# Substitutions in a nanobody designed against a Cyclophyllidea peptidylprolyl isomerase

The starting design is a 121-residue nanobody modelled against a peptidylprolyl isomerase from Cyclophyllidea.

Target: MLLTLAVGLVCVAGLNAEKLKEVEVEILGVPCRKFVQKGDYVHVFYVGRLYESKKQFDSNVGGEPIRITVGGGQVIAGWEEGLVGTCEGERRRLRIPSSMGYGARGYGDLIPPDSDLEFDIEVVRIDKRKEEF

Starting design: QVQLQESGGGLVQAGGSLRLSCAASGRNVFINIMGWYRQAPGKERELVATITIWGKTNYADSVRGRFTIARDNAKNTVYLQMNSLNPEDTAVYYCNARHLHLAVFREEDYWGQGTQVTVSS

Backbone model:
Amino acid sequence: MLLTLAVGLVCVAGLNAEKLKEVEVEILGVPCRKFVQKGDYVHVFYVGRLYESKKQFDSNVGGEPIRITVGGGQVIAGWEEGLVGTCEGERRRLRIPSSMGYGARGYGDLIPPDSDLEFDIEVVRIDKRKEEF
Amino acid sequence: QVQLQESGGGLVQAGGSLRLSCAASGRNVFINIMGWYRQAPGKERELVATITIWGKTNYADSVRGRFTIARDNAKNTVYLQMNSLNPEDTAVYYCNARHLHLAVFREEDYWGQGTQVTVSS
């Protein structure tokens, strides 16, 4: 009688230098009943870091949450993909390949060319599109 | 809301030095870029110097080598050391702070009220 599935035990040694190829989502809490769908307005706190160096380039933690529309083109592509399904009150860590961030161009002196990004995001409030007003 | 308070302006003779400072206040405000701009009477506001959270600096050609910008990220405070001043540096100097929401295509610009620098010949 063989009942053991040890599929999740393969990652013993991580490689720090490897570039990301897709958005990786790590949920930093338990799911709840109210979650993000395309078209929703979400109010978020975030911390943004360069993925490889972990150097912080941006945050609004301690200030006001920022309200965005998911799927409205107001955010980098990696956020559009990574926020769908996030629970109200949930914290997520998004690991975003440069192609879904600022790509080969980067952003001025803040984001180097071809930078993968990492965000910790807290969705503090979801305004459902059908609940307008 | 971010509020900026400049200090250190005044009257100085040509060849002299001044040090401007500007503190950004607000509840746990993150500022990616801070800088100094200046405006002489009858002229448009012009860049003097900027500094990023990484310490990367940019200077207008007219001040390179004479002015040094520095920041203290923990205090959200920017400084401008102005050496070898000449009358052409006479202007109101404005502190600027920028919060670039880099995942959210949105930015906020904050400006101080300005501090007068007058360089007499």

Numbering is sequential along each chain rather than by an antibody scheme. The binder's CDR3 lies against a largely hydrophobic target surface that includes I66, V75, I76, W79 and F119. CDR1 meets target residues Q56 to S59, while CDR2 reaches F57, D109 and L110. All structures and effects on binding here come from computation, not experiment.

## I53F and L100M

Together, I53F and L100M are predicted to render the binder less potent. In CDR2, I53 packs against target F57, whereas F53 makes no lasting contact. M100 in CDR3 settles against target Y107, but binder W54 loses its hydrogen bonds to the backbone of target D109 and L110. The larger ring may disturb CDR2, although neither substitution is tested alone.

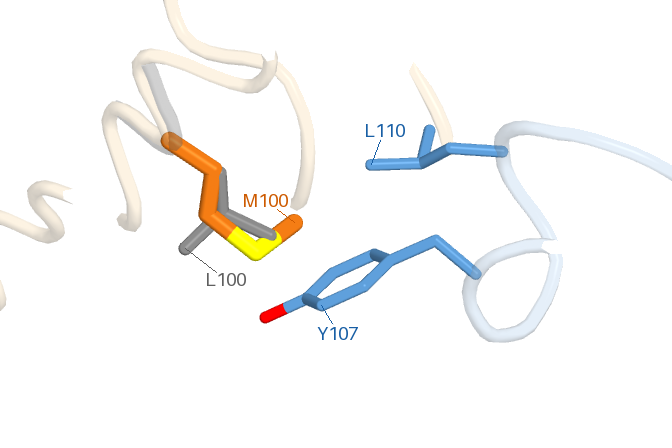
L100M near target Y107 and L110, with the old side chain gray, the new one orange and target residues blue. Throughout, dashed lines are the polar contacts of just the one model drawn; some don't hold up in repeat predictions, and the text doesn't count them.

## F30Y and H101A

The binder with F30Y and H101A is predicted to outbind the starting design. In CDR1, Y30 keeps the ring packing along target Q56 to S59 and adds hydrogen bonds to Q56, as its hydroxyl allows. In CDR3, A101 gives up the histidine's hydrogen bond to target Y46 and its packing on I66. The gain cannot be assigned to either substitution, and both are carried forward.

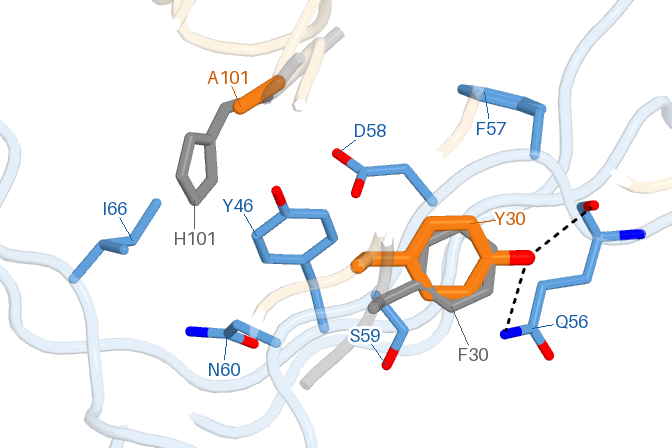
F30Y and H101A with target Y46, Q56 to N60 and I66.

## K56H and A103Y

Combining K56H with A103Y seems to diminish predicted affinity sharply, leaving no reliable pose. K56 in CDR2 forms a salt bridge with target D109, which a mostly neutral histidine is unlikely to keep. A103 in CDR3 sits against target I76, W79 and F119, where tyrosine may not fit. Both are discarded.

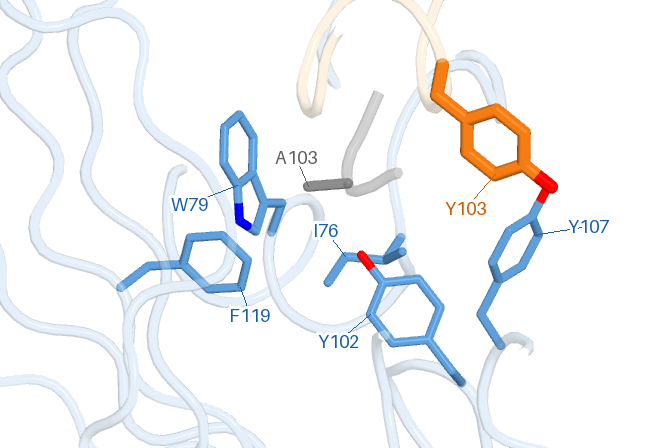
A103Y laid onto the earlier pose, with target I76, W79, Y102 and F119.

## L100I

L100I renders the binder neither more nor less potent in the model. The isoleucine keeps the contact with target L110 and adds Y107, while binder A103 loses a backbone hydrogen bond to target Y102. The two similarly sized hydrophobic residues appear interchangeable, and leucine stays.

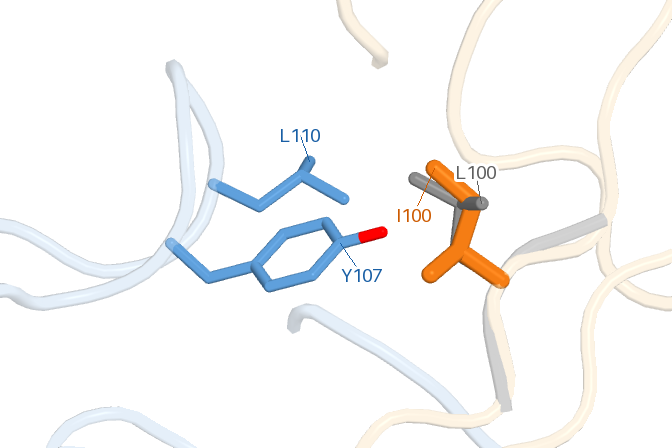
L100I with target Y107 and L110.

## K56S

The K56S mutant is predicted to fall far short of the best design so far, and has no dependable pose. Serine is short and uncharged, so it cannot replace the salt bridge to target D109. The lysine's reach, charge or both probably matter.

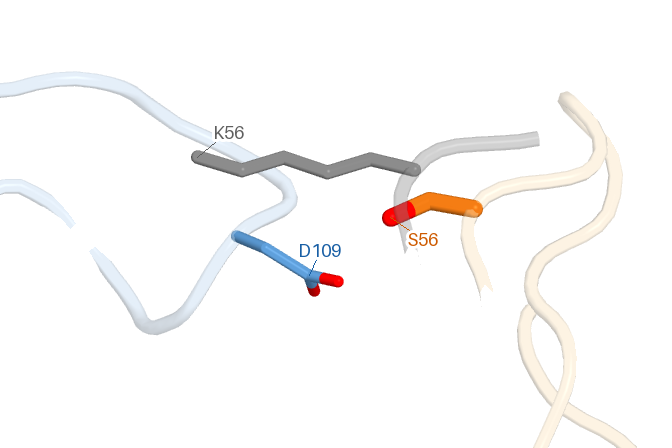
K56S beside target D109.

## R98G and L100F

R98G with L100F seems to diminish computed affinity severely, and the model cannot place the binder with confidence. R98 only grazes target Y107, and L100 rests on target L110. Glycine could loosen CDR3 or phenylalanine could crowd it, but the pair does not separate these possibilities.

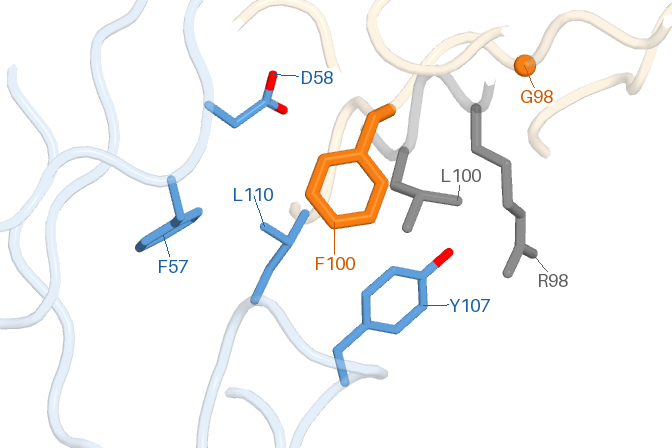
R98G and L100F with target F57, D58, Y107 and L110.

## L102G

L102G is predicted to render the binder far less potent, with no convincing pose. This CDR3 leucine packs against target Y102 and Y107, and its backbone hydrogen-bonds to the former. Glycine removes the hydrophobic side chain and adds flexibility, either of which could unseat the loop.

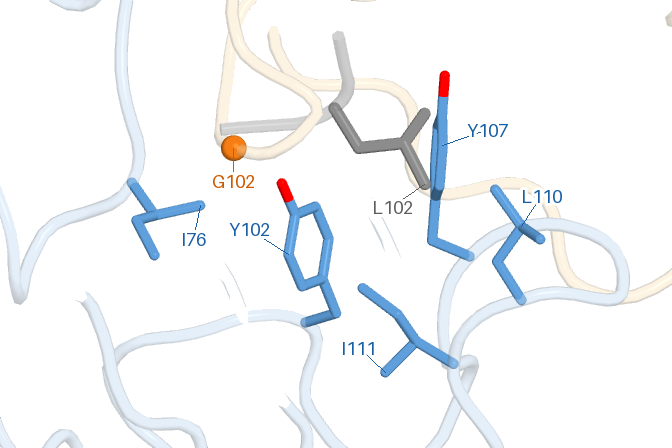
L102G with target I76, Y102, Y107, L110 and I111.

## W54Y

The binder with W54Y is expected to outbind the best design so far. Y54 in CDR2 keeps the tryptophan's packing on target K55, F57 and L110, adds L50, and hydrogen-bonds to the backbone of D109 and L110. A smaller ring with a hydroxyl apparently suits this mix of nonpolar side chains and exposed backbone. W54Y is carried forward.

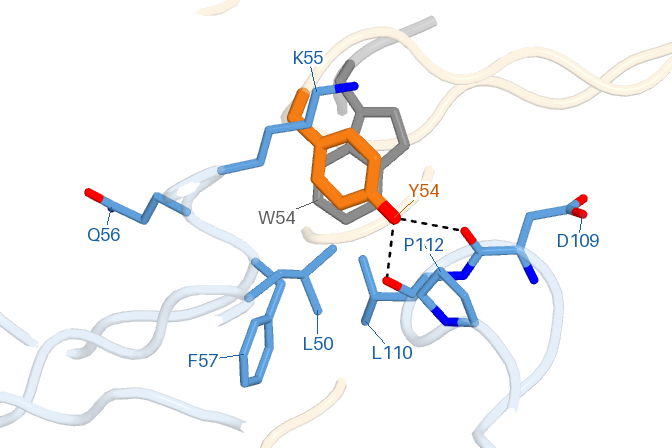
W54Y with target L50, K55, F57, D109 and L110.

## A103I

A103I seems to diminish predicted affinity greatly. I103 retains the backbone hydrogen bonds to target I76 and Y102 and the packing on W79 and F119, trading I76 packing for Y46. However, neighbouring binder V104 loses target I66, I68 and V75. The extra bulk probably displaces that neighbour, so alanine stays.

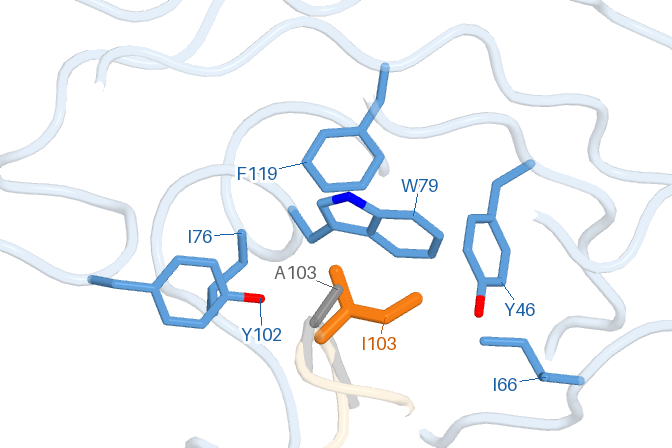
A103I with target Y46, I66, I76, W79, Y102 and F119.

## K56H

On its own, K56H renders the binder much less potent in the model, and no credible pose emerges. In the best design so far, K56 lies against target D109. Histidine, like serine, lacks the lysine's length and dependable positive charge, which may explain both results.

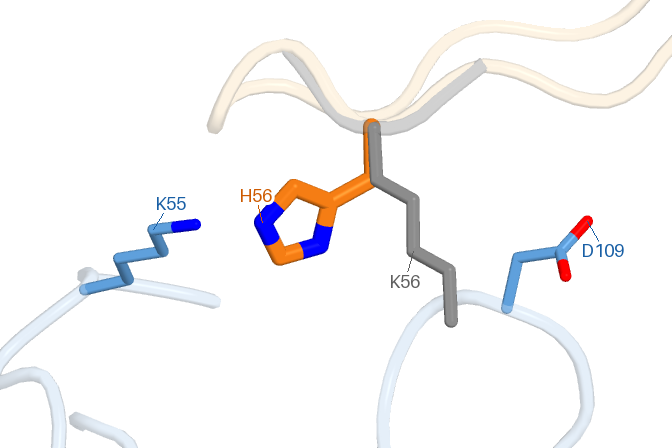
K56H laid onto the earlier pose, with target K55 and D109.

## Y30W and E107W

The binder with Y30W and E107W is predicted to underperform the best design so far by a wide margin, with its placement uncertain. Binder Y30 hydrogen-bonds to target Q56, and binder E107 in CDR3 to target Y107. Each tryptophan replaces a hydrogen-bonding group with a bulkier ring, and either could be responsible.

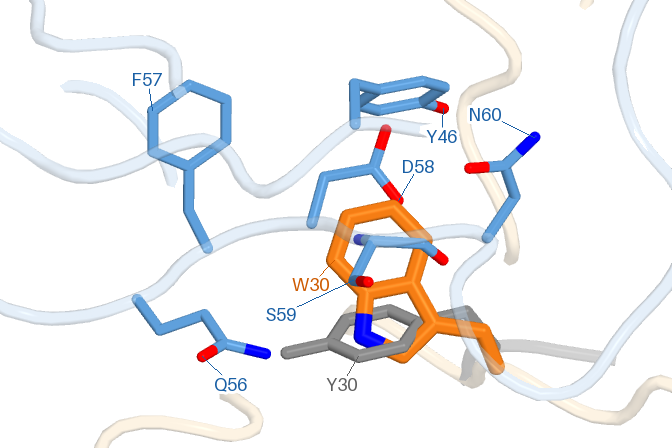
Y30W laid onto the earlier pose, with target Y46 and Q56 to N60.

## R98W and A103L

R98W with A103L seems to cut computed affinity steeply, again without a reliable pose. R98 now hydrogen-bonds to target Y107, a bond tryptophan may not preserve. Leucine enlarges the side chain facing target W79 and F119. Crowding would fit the A103I result, although R98W may contribute.

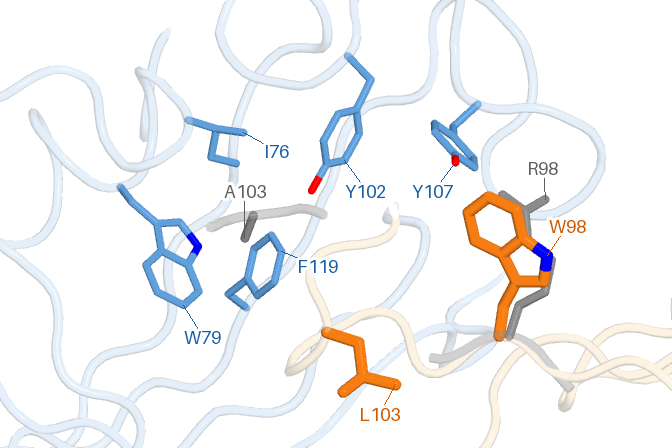
R98W and A103L laid onto the earlier pose, with target I76, W79, Y102, Y107 and F119.

## R27V and I33L

R27V and I33L, both in CDR1, are predicted to render the binder far less potent, leaving its position unresolved. R27 has no persistent target contact, and I33 packs on target L110. These contacts do not explain so large a loss.

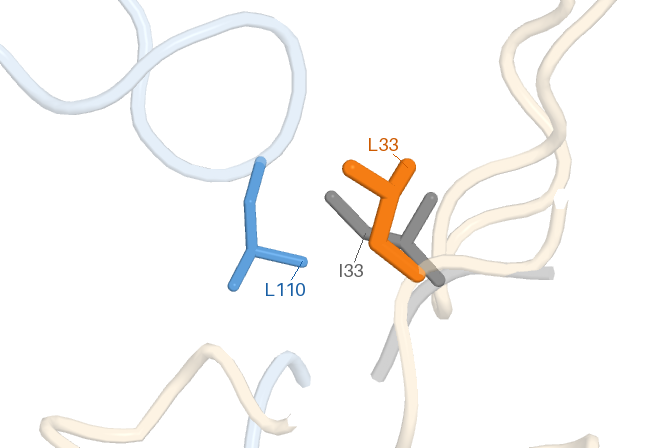
I33L laid onto the earlier pose, with target L110.

## R106G

The R106G mutant is expected to underperform the best design so far. R106 in CDR3 lies along target I66 and hydrogen-bonds to the backbone of target R67. Glycine does neither, and binder V104 also loses target I68. The long side chain probably steadies this edge of the interface, and it is retained.

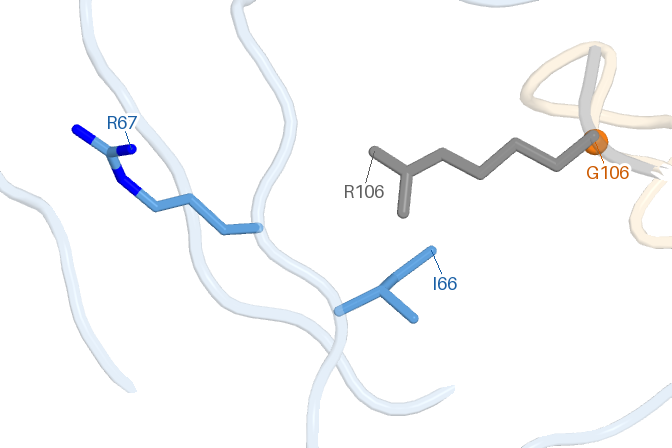
R106G with target I66 and R67.

## Y54I and F105V

Y54I with F105V seems to diminish predicted affinity drastically, and yields no trustworthy pose. Isoleucine lacks the ring and hydroxyl that binder Y54 presents to target F57, D109 and L110. In CDR3, valine offers less surface than F105 to target Q74, V75 and I76. Either loss could account for the result.

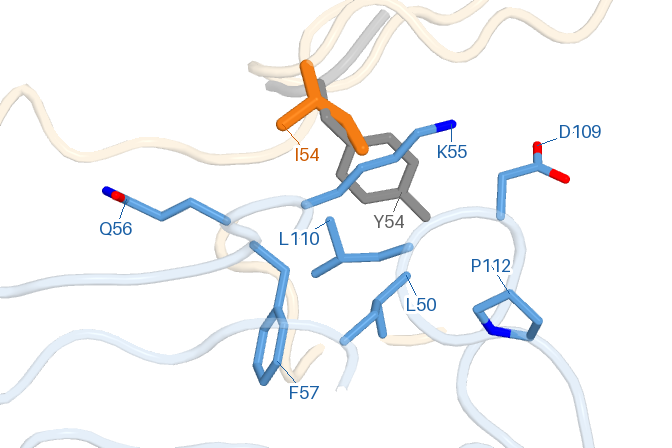
Y54I laid onto the earlier pose, with target L50, K55, F57, D109 and L110.

## I53V

I53V is predicted to render the binder more potent. The valine packs on target F57 just as isoleucine does, so the contacts do not explain the gain. I53V is carried forward.

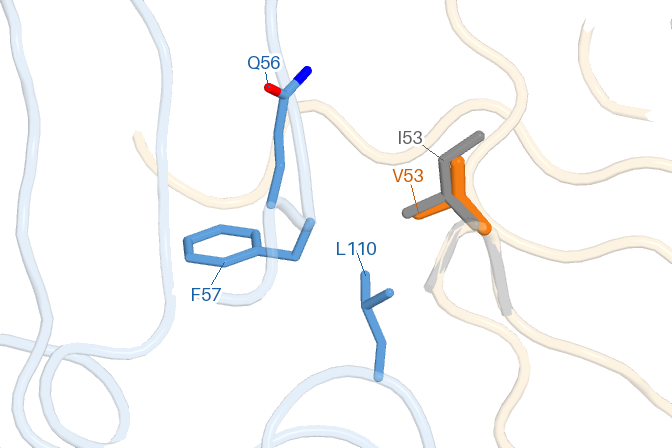
I53V with target Q56, F57 and L110.

## The final design

The best design overall carries F30Y, I53V, W54Y and H101A. It has a confidently modelled interface and is predicted to bind far better than the starting design.

Final design: QVQLQESGGGLVQAGGSLRLSCAASGRNVYINIMGWYRQAPGKERELVATITVYGKTNYADSVRGRFTIARDNAKNTVYLQMNSLNPEDTAVYYCNARHLALAVFREEDYWGQGTQVTVSS

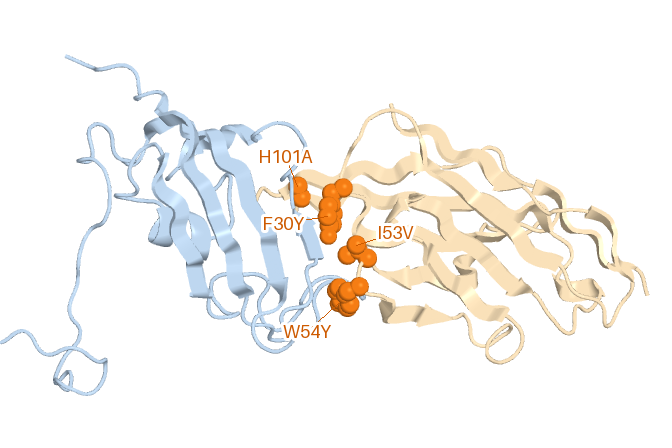
The final complex, with the target pale blue, the binder pale orange and the side chains that differ from the start as orange spheres.

## What the target wants from a binder

The predictions favor a closely fitted hydrophobic CDR3. Binder L102 packs on target Y102 and Y107, a small A103 faces I76, W79 and F119, and V104 and F105 cover the surface around V75. R106 supplies a long side chain along target I66. Position 100 accepts leucine or isoleucine, and alanine suffices at 101, at least alongside Y30.

Outside CDR3, the models favor aromatic residues that also hydrogen-bond: Y30 beside target Q56, and Y54 beside D109 and L110. They prefer a compact valine at 53 against target F57 and a long, positive lysine at 56 facing D109.

The clearest changes to avoid are added bulk at binder position 103, glycine at 102 or 106, and serine or histidine at 56. Changes at 27, 33, 98, 105 and 107 appear only in pairs predicted to bind far worse, so their individual effects remain unknown.